The target was a VapC toxin family PIN domain ribonuclease from the Patescibacteria group.

Target sequence: MYILDSDIAIWILRKHKLLVSAIERLSSQNFTSISAITVAEVYKNAFPTELSGVEDFFKNQWVIPVSLEIAREAGLYWNQFHKKLVNISTLDCMIAATARLNGLTVVTLNTRHFPMPDIKVLNPLK

Starting nanobody, numbered sequentially along the chain: QVQLQESGGGLVQAGGSLRLSCTASGRDFRLVISGWFRQAPGKEREFVATVFWNRDNTDYADSVKGRFTISRDNAKNTVYLQMNSLKPEDTAVYYCAAPVRLPGRGVTNRSYWGQGTQVTVSS

Here is the predicted structure of the unmutated complex.
């Protein structure tokens, strides 16, 4: 089972042909999911002309809410790994915590943002 | 733990119909989304349809839209796939699958898969 990084979701919505094909192949093999954090990030960056397509995309996705347990584990991840990597964000840590607590593989173009050894990370283009 | 059991596969002539069923059984589990996947000989597994357990959203592969209908019965923990206007290219092993939340330390979902049921569509 997979969880898509926010950048993956944005590229799918903007019809990046190579990435859409790669994610379709993953989705043919198992379930894909999206964090509620990614929903917020996509709407934050959506142009007015994109809003109906964004709405249609998310209504058919397995969206995983941010629980107290996910938020706690995300904070612990950031505390543990922020010194190891310059640009680790709390948002990436929330995706990583969601992945660990739900048995998901993180799908991202930025695998260096997910240094946690207790999660699986996949670049769909490699 | 949790088991998914498919039924309703078989041999049918082109243009015919079949109804697949998938029943989840076990203790202390929760369903959020369930789906059907299929694998034809010499092909990769492909997505067919999904349904949510807490809302009426469904999704379908383009190749089956308008011909197949996924539904659920919450009281029976059962998902159905009504397959109409069947074609020889629908010949495959059909798998029921679901992420299942298990009790224990931390929240853990695991993907459970049925054994598969053969659907054969003759011309």
């Amino acid at each position: 089972m997979y969880i898509l990084d926010s950048d993956i979701a944005i590229w799918i919505l903007r019809k990046h042909k190579l990435l859409v094909s790669a994610i379709e192949r993953l989705s043919s093999q198992n379930f894909t999911s999206i964090s509620a954090i990614t929903v917020a990030e996509v709407y934050k960056n959506a142009f007015p002309t994109e809003l109906s397509g964004v709405e249609d995309f998310f209504k058919n996705q397995w969206v995983i809410p941010v629980s107290l347990e996910i938020a706690r584990e995300a904070g612990l991840y950031w505390n543990q790994f922020h010194k190891k990597l310059v640009n680790i964000s709390t948002l990436d840590c929330m995706i990583a915590a969601t992945a660990r607590l739900n048995g998901l593989t993180v799908v991202t173009l930025n695998t260096r943002h997910f240094p946690m050894p207790d999660i699986k990370v996949l670049n769909p283009l490699k | 733990q949790v088991q998914l059991q498919e039924s309703g596969g078989g041999l049918v002539q082109a243009g015919g119909s079949l109804r697949l069923s998938c029943t989840a059984s076990g203790r202390d589990f929760r369903l959020v989304i369930s789906g059907w996947f299929r694998q034809a000989p010499g092909k990769e597994r492909e997505f067919v349809a999904t349904v949510f357990w807490n809302r009426d959203n469904t999704d379908y592969a383009d190749s089956v839209k308008g011909r197949f209908t996924i539904s659920r019965d919450n009281a029976k923990n059962t998902v159905y796939l009504q397959m109409n206007s069947l074609k020889p290219e629908d010949t495959a092993v059909y798998y029921c699958a679901a992420p299942v939340r298990l009790p224990g330390r931390g929240v853990t979902n695991r993907s459970y898969w049925g054994q598969g049921t053969q659907v054969t569509v003759s011309s």

All structures and outcomes described here were computed from a structural model and remain unverified by experiment.

The first variant carried G35→R in the binder's CDR1 and ranked far worse than the starting design. The glycine had only grazed target F31, and with arginine the complex could not be modelled confidently. The long, charged side chain may have been hard to accommodate among its existing neighbours. The starting design remained the current lead.

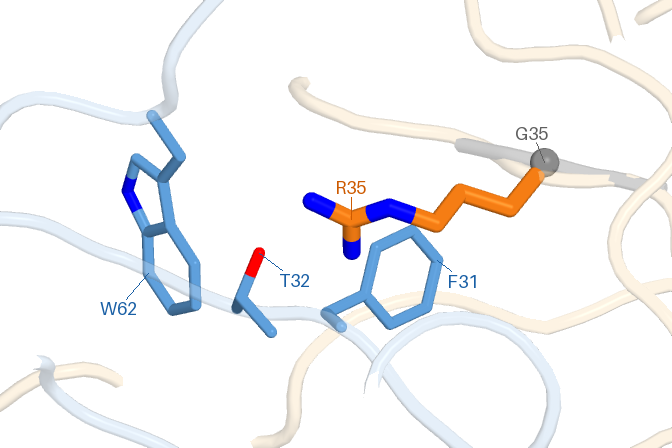
G35→R laid onto the earlier pose, with the old residue in gray, the new side chain in orange and target F31, T32 and W62 in blue. Each close-up shows one of several predicted models, with close polar atoms joined by dashes; the text goes by what most predictions agree on, which may be fewer bonds.

The combination I33→L/G35→R/P99→V, spanning CDR1 and CDR3, ranked better and became the current lead. R35 lay against target F31 and hydrogen-bonded to the backbone of target S27 and N30, a role suited to arginine's aliphatic stem and polar tip. L33 and V99 covered target F31 and W62 as their predecessors had, although position 99 lost target M1. Because the arginine alone had been damaging, one or both accompanying replacements probably helped it fit.

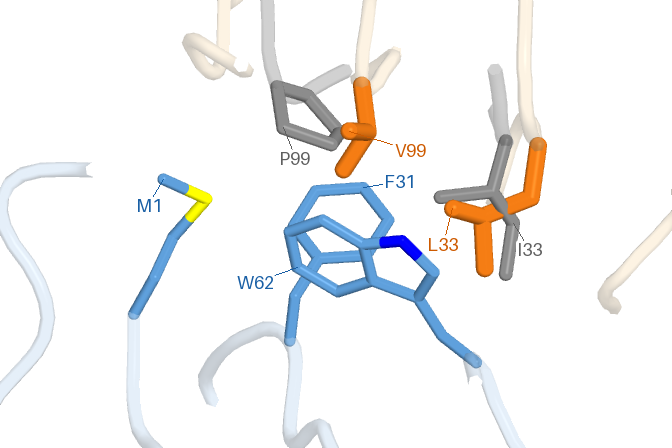
P99→V and I33→L beside target M1, F31 and W62.

Made on this new lead, R35→D in CDR1 was predicted to be severely damaging. No reliable binding pose emerged. Aspartate is short and negatively charged, so it presumably could neither cover target F31 nor donate the hydrogen bonds that arginine had made to the backbone of target S27 and N30.

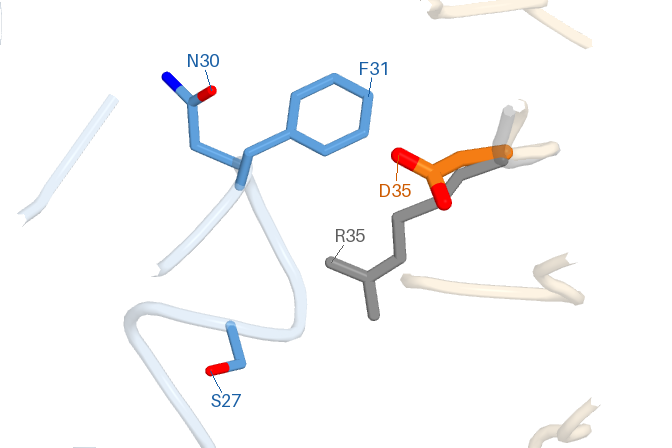
R35→D laid onto the earlier pose, near target S27, N30 and F31.

The CDR3 replacement S111→T ranked far below the current lead. Serine had rested against target M1 and F31, whereas the threonine variant could not be placed with confidence. Threonine adds only a methyl group, which suggested little room for branching at this site.

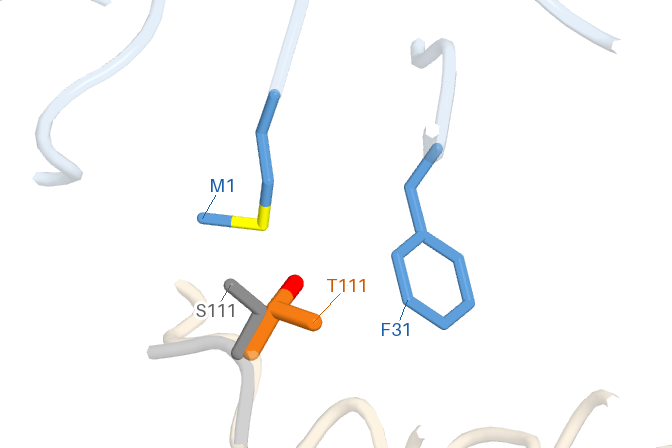
S111→T laid onto the earlier pose, beside target M1 and F31.

With V107→A/T108→P/S111→H, all in CDR3, the design ranked much worse. Shortening V107 removed its hydrophobic packing against target I64 and I70. Proline kept the threonine's marginal contact with target L101 and N102, and histidine, like serine, lay against target M1 and F31. Lost packing, a stiffer loop or added bulk at 111 could each have contributed.

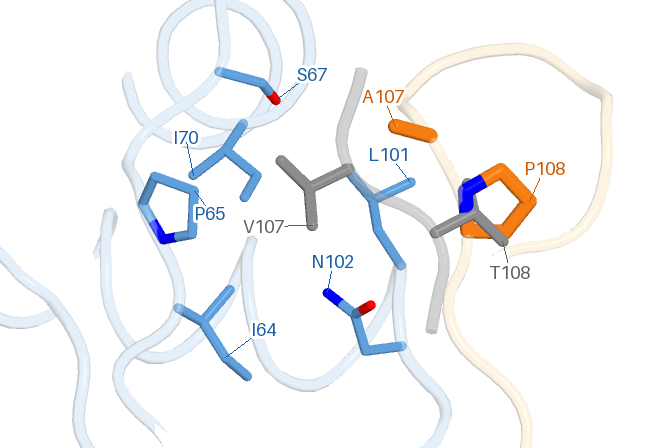
V107→A and T108→P with target I64, P65, S67, I70, L101 and N102.

Combining CDR1 and CDR3 replacements as R35→M/R101→M/R110→S was predicted to be highly damaging. Methionine still covered target F31 but could not reproduce the hydrogen bonds to target S27 and N30. Binder position 101 had no stable contact before or after, and S110 gave up only glancing contacts with target M1 and L101 to G103. The lost hydrogen bonds were a plausible cause, though not an isolated one.

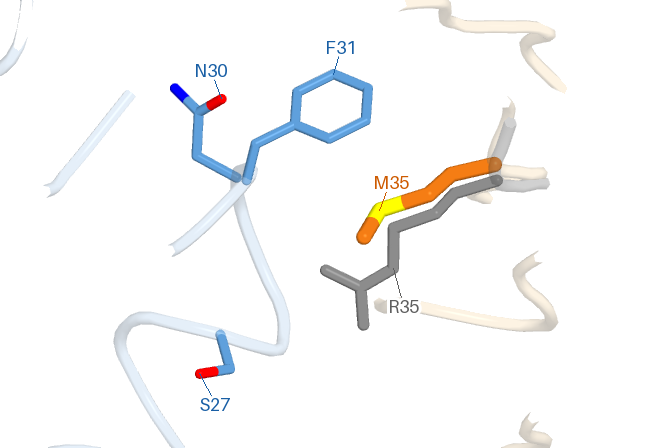
R35→M beside target S27, N30 and F31.

The CDR3 variant A97→R/N109→Q/S111→T ranked far worse than the current lead and yielded no dependable complex. In the lead, A97 and S111 flanked target F31, while N109 touched target W62 and hydrogen-bonded to target N102. Since S111→T had been very damaging alone, little could be inferred about the other replacements.

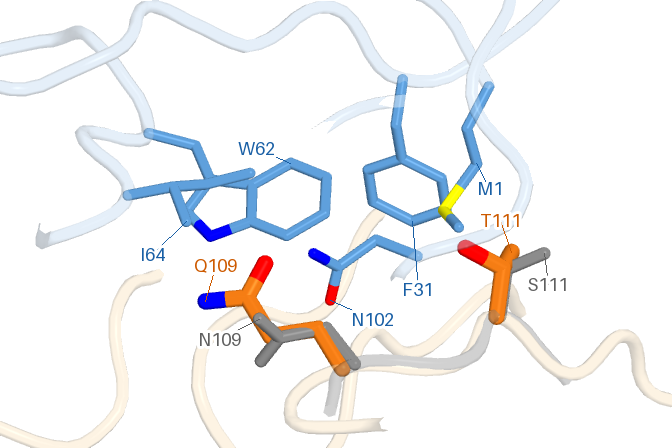
N109→Q and S111→T laid onto the earlier pose, with target M1, F31, W62, I64 and N102.

On its own, A97→V at the base of CDR3 was predicted to be strongly damaging. The alanine methyl group had sat against target F31, and with valine no trustworthy pose was found. The space beside the aromatic ring seemed too tight for a branched side chain, even a hydrophobic one.

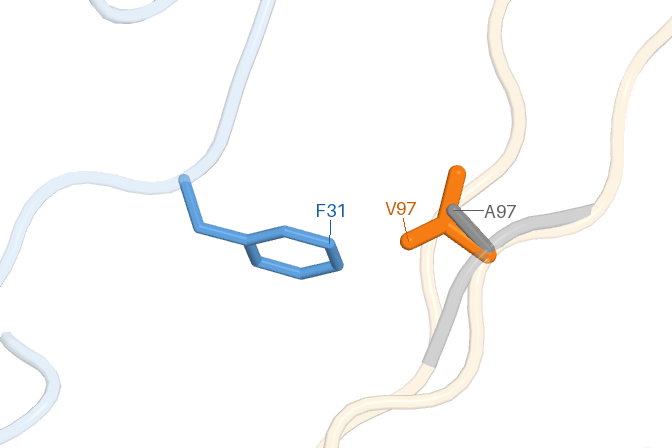
A97→V laid onto the earlier pose, next to target F31.

The variant with V99→M in CDR3 ranked much worse. Methionine preserved valine's contacts with target F31 and W62 and also reached target M1, but binder R35 lost its hydrogen bonds to the backbone of target S27 and N30. The longer side chain may have shifted the fit around F31, gaining local packing at the expense of a neighbour's polar interactions.

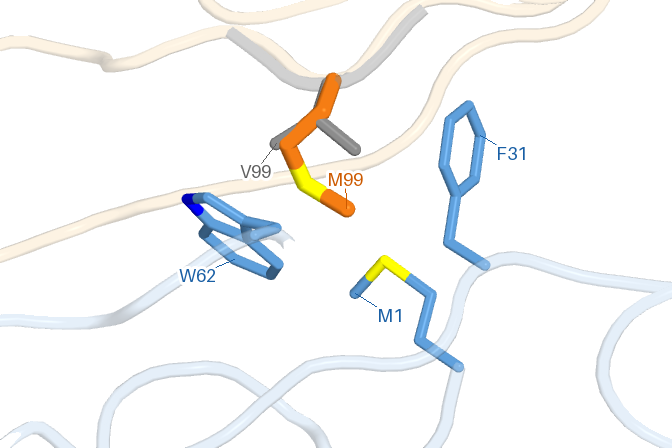
V99→M with target M1, F31 and W62.

Further along CDR3, N109→Y was predicted to be advantageous and was carried forward into the current lead. Tyrosine gave up the asparagine's side-chain hydrogen bond to target N102 but kept the one made through its backbone, and extended the packing from target W62 to I64 and N102. Binder framework residue R45 also regained a backbone hydrogen bond to target Q29 that had been present at the start. An aromatic ring probably suited this largely nonpolar patch better than a small amide.

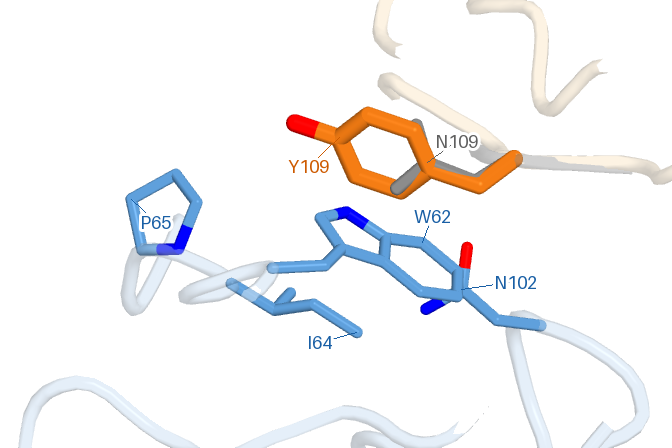
N109→Y among target W62, I64, P65 and N102.

Against the updated lead, L33→G/R35→H/T108→P in CDR1 and CDR3 ranked far worse. Its placement on the target was uncertain. Glycine removed the side chain that had covered target F31 and W62, and histidine probably lacked arginine's reach toward target S27 and N30. T108 had only brushed the target, although proline could have altered its loop.

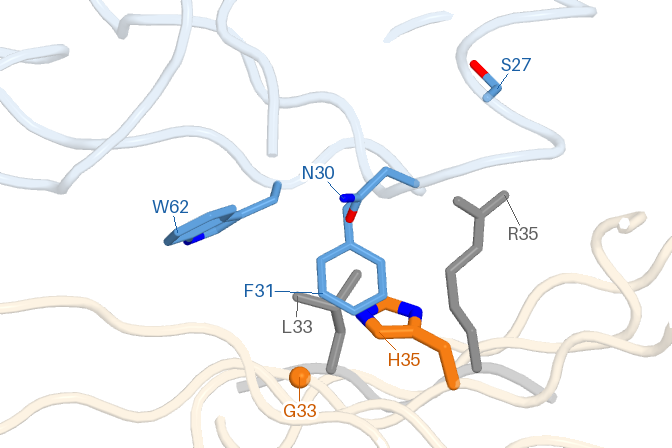
R35→H and L33→G with target S27, N30, F31 and W62.

The variant R55→G/R105→I/V107→I, in CDR2 and CDR3, was predicted to be very damaging. Glycine abolished the hydrogen bonds from R55 to the backbone of target K59 and Q61. The isoleucines at 105 and 107 lost faint contacts with target E69 and N102, respectively, and binder F47 lost its backbone hydrogen bond to target S28. Removal of R55 offered the likeliest explanation, but it was not tested alone.

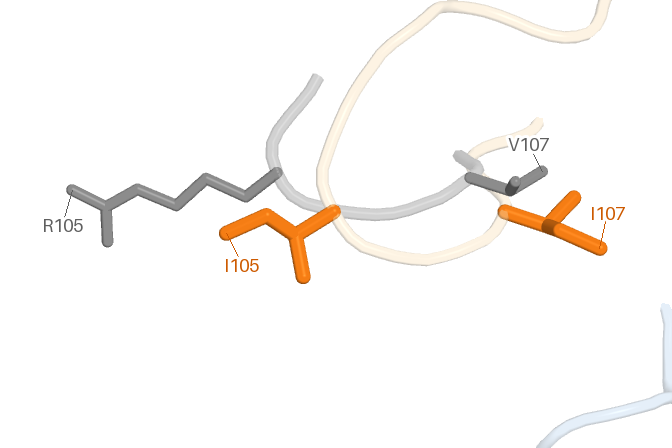
V107→I and R105→I, with the old binder laid onto the new pose and no target residue close enough to be drawn.

R110→T in CDR3 was predicted to be tolerated, ranking about level with the current lead, and was not carried forward. Arginine had skimmed target M1, L101, N102 and G103, and threonine skimmed only M1. These peripheral contacts apparently contributed little.

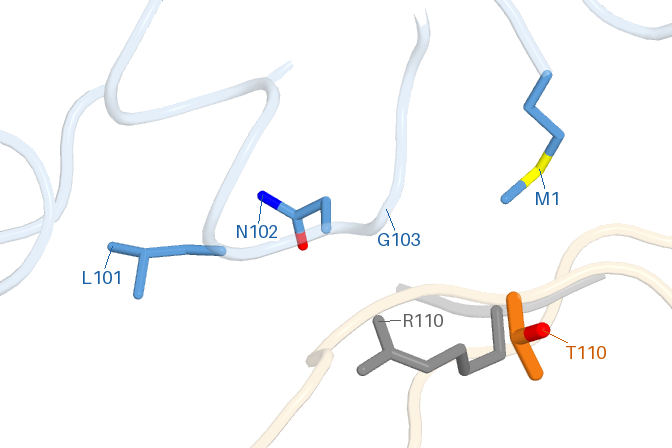
R110→T near target M1, L101, N102 and G103.

In CDR2, F52→L ranked worse. Phenylalanine had packed against target N60 and Q61, whereas leucine made only light contact with target K59 to Q61, and binder R55 lost its hydrogen bond to the K59 backbone. New contacts of binder D59 with target N60 and binder W113 with target F31 did not compensate. The broad, flat ring may have both covered this stretch and helped position R55.

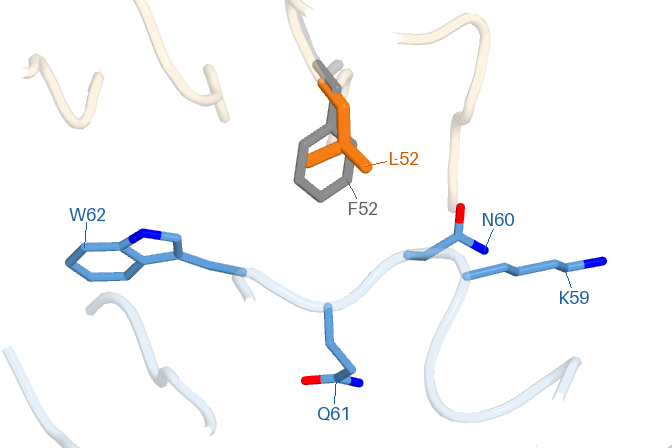
F52→L beside target K59, N60, Q61 and W62.

Introducing R55→I/Y109→W/S111→F into CDR2 and CDR3 gave a design that ranked far worse, with no convincing binding mode. Isoleucine could not supply arginine's hydrogen bonds to target K59 and Q61. Tryptophan added bulk where tyrosine had met target W62, I64 and N102, and phenylalanine may have crowded the serine's site at target M1 and F31. These effects could not be separated.

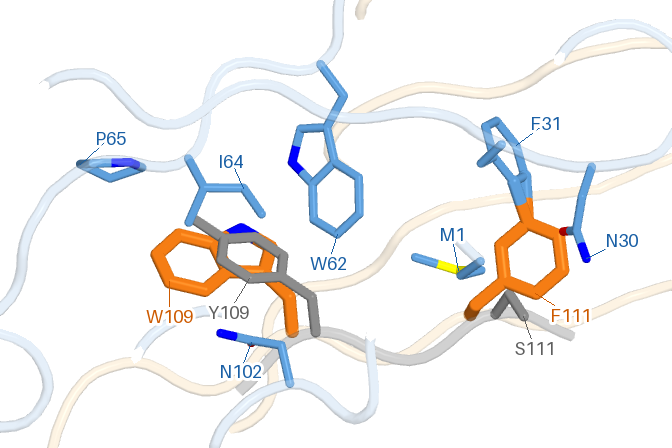
Y109→W and S111→F with target M1, N30, F31, W62, I64, P65 and N102.

In the same loops, R55→P/V99→P/Y109→S was predicted to be severely damaging, and the modelled complex was unreliable. The replacements removed the arginine that bonded to target K59 and Q61 and the ring that covered target W62 and I64. They also put proline back beside target F31 in the presence of binder R35, a pairing that had fared poorly in the first variant. Any of these could have mattered.

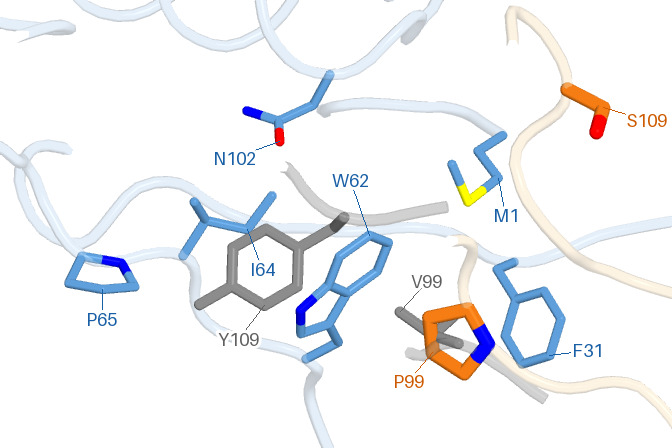
Y109→S and V99→P laid onto the earlier pose, with target M1, F31, W62, I64, P65 and N102.

The CDR3 combination V99→S/V107→I/R110→W ranked far below the current lead and could not be positioned reliably. Serine put a small polar group where valine had met the rings of target F31 and W62. V107 and R110 had made only slight contacts, so lost packing at 99 was a reasonable explanation, although the bulkier replacements could also have interfered.

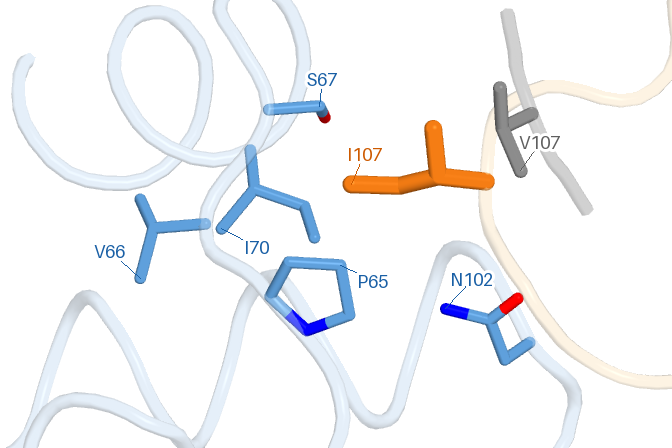
V107→I laid onto the earlier pose, near target P65, V66, S67, I70 and N102.

The best design overall carried I33→L/G35→R/P99→V/N109→Y. It ranked far better than the starting nanobody, and its interface was predicted with confidence.

Final sequence: QVQLQESGGGLVQAGGSLRLSCTASGRDFRLVLSRWFRQAPGKEREFVATVFWNRDNTDYADSVKGRFTISRDNAKNTVYLQMNSLKPEDTAVYYCAAVVRLPGRGVTYRSYWGQGTQVTVSS

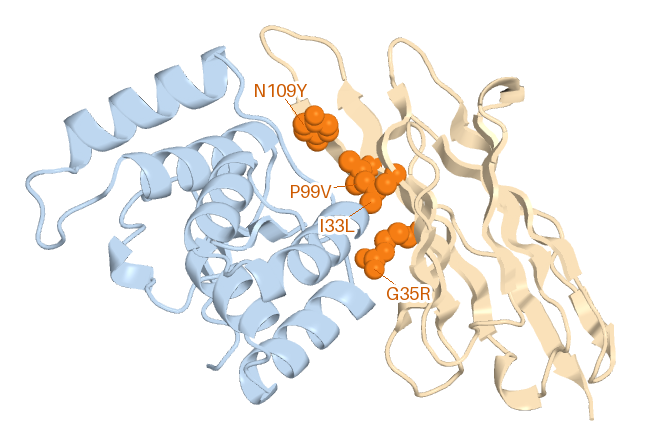
The whole final complex, with the target in pale blue, the binder in pale orange and side chains that differ from the start as orange spheres.

Taken together, the predictions favored a closely fitted hydrophobic surface around target F31 and W62, bordered by hydrogen bonds to the target's backbone. On the binder, this meant medium-sized aliphatic side chains at L33 and V99, small ones at A97 and S111, and aromatic rings at F52, against target N60 and Q61, and at Y109, against target W62, I64 and N102. Long hydrogen-bond donors were favored at R35, reaching target S27 and N30, and probably at R55, reaching target K59 and Q61. R35 was favorable only in designs that also carried L33 and V99. The binder framework, which was not varied, completed the modelled interface: F37, R45, F47 and W113 lay along target S28 to N30, and E44 formed a salt bridge with target R25.

Binder position 110 accepted threonine, but the central positions appeared to allow little freedom. The predictions argued against added bulk or branching at 97 and 111, a longer side chain at 99, loss of the ring at 52 and an acidic residue at 35. Less directly, from combined replacements, they also disfavored stripping the hydrophobic side chains from 33 and 99, or exchanging the arginines at 35 and 55 for residues unable to hydrogen-bond to the target's backbone.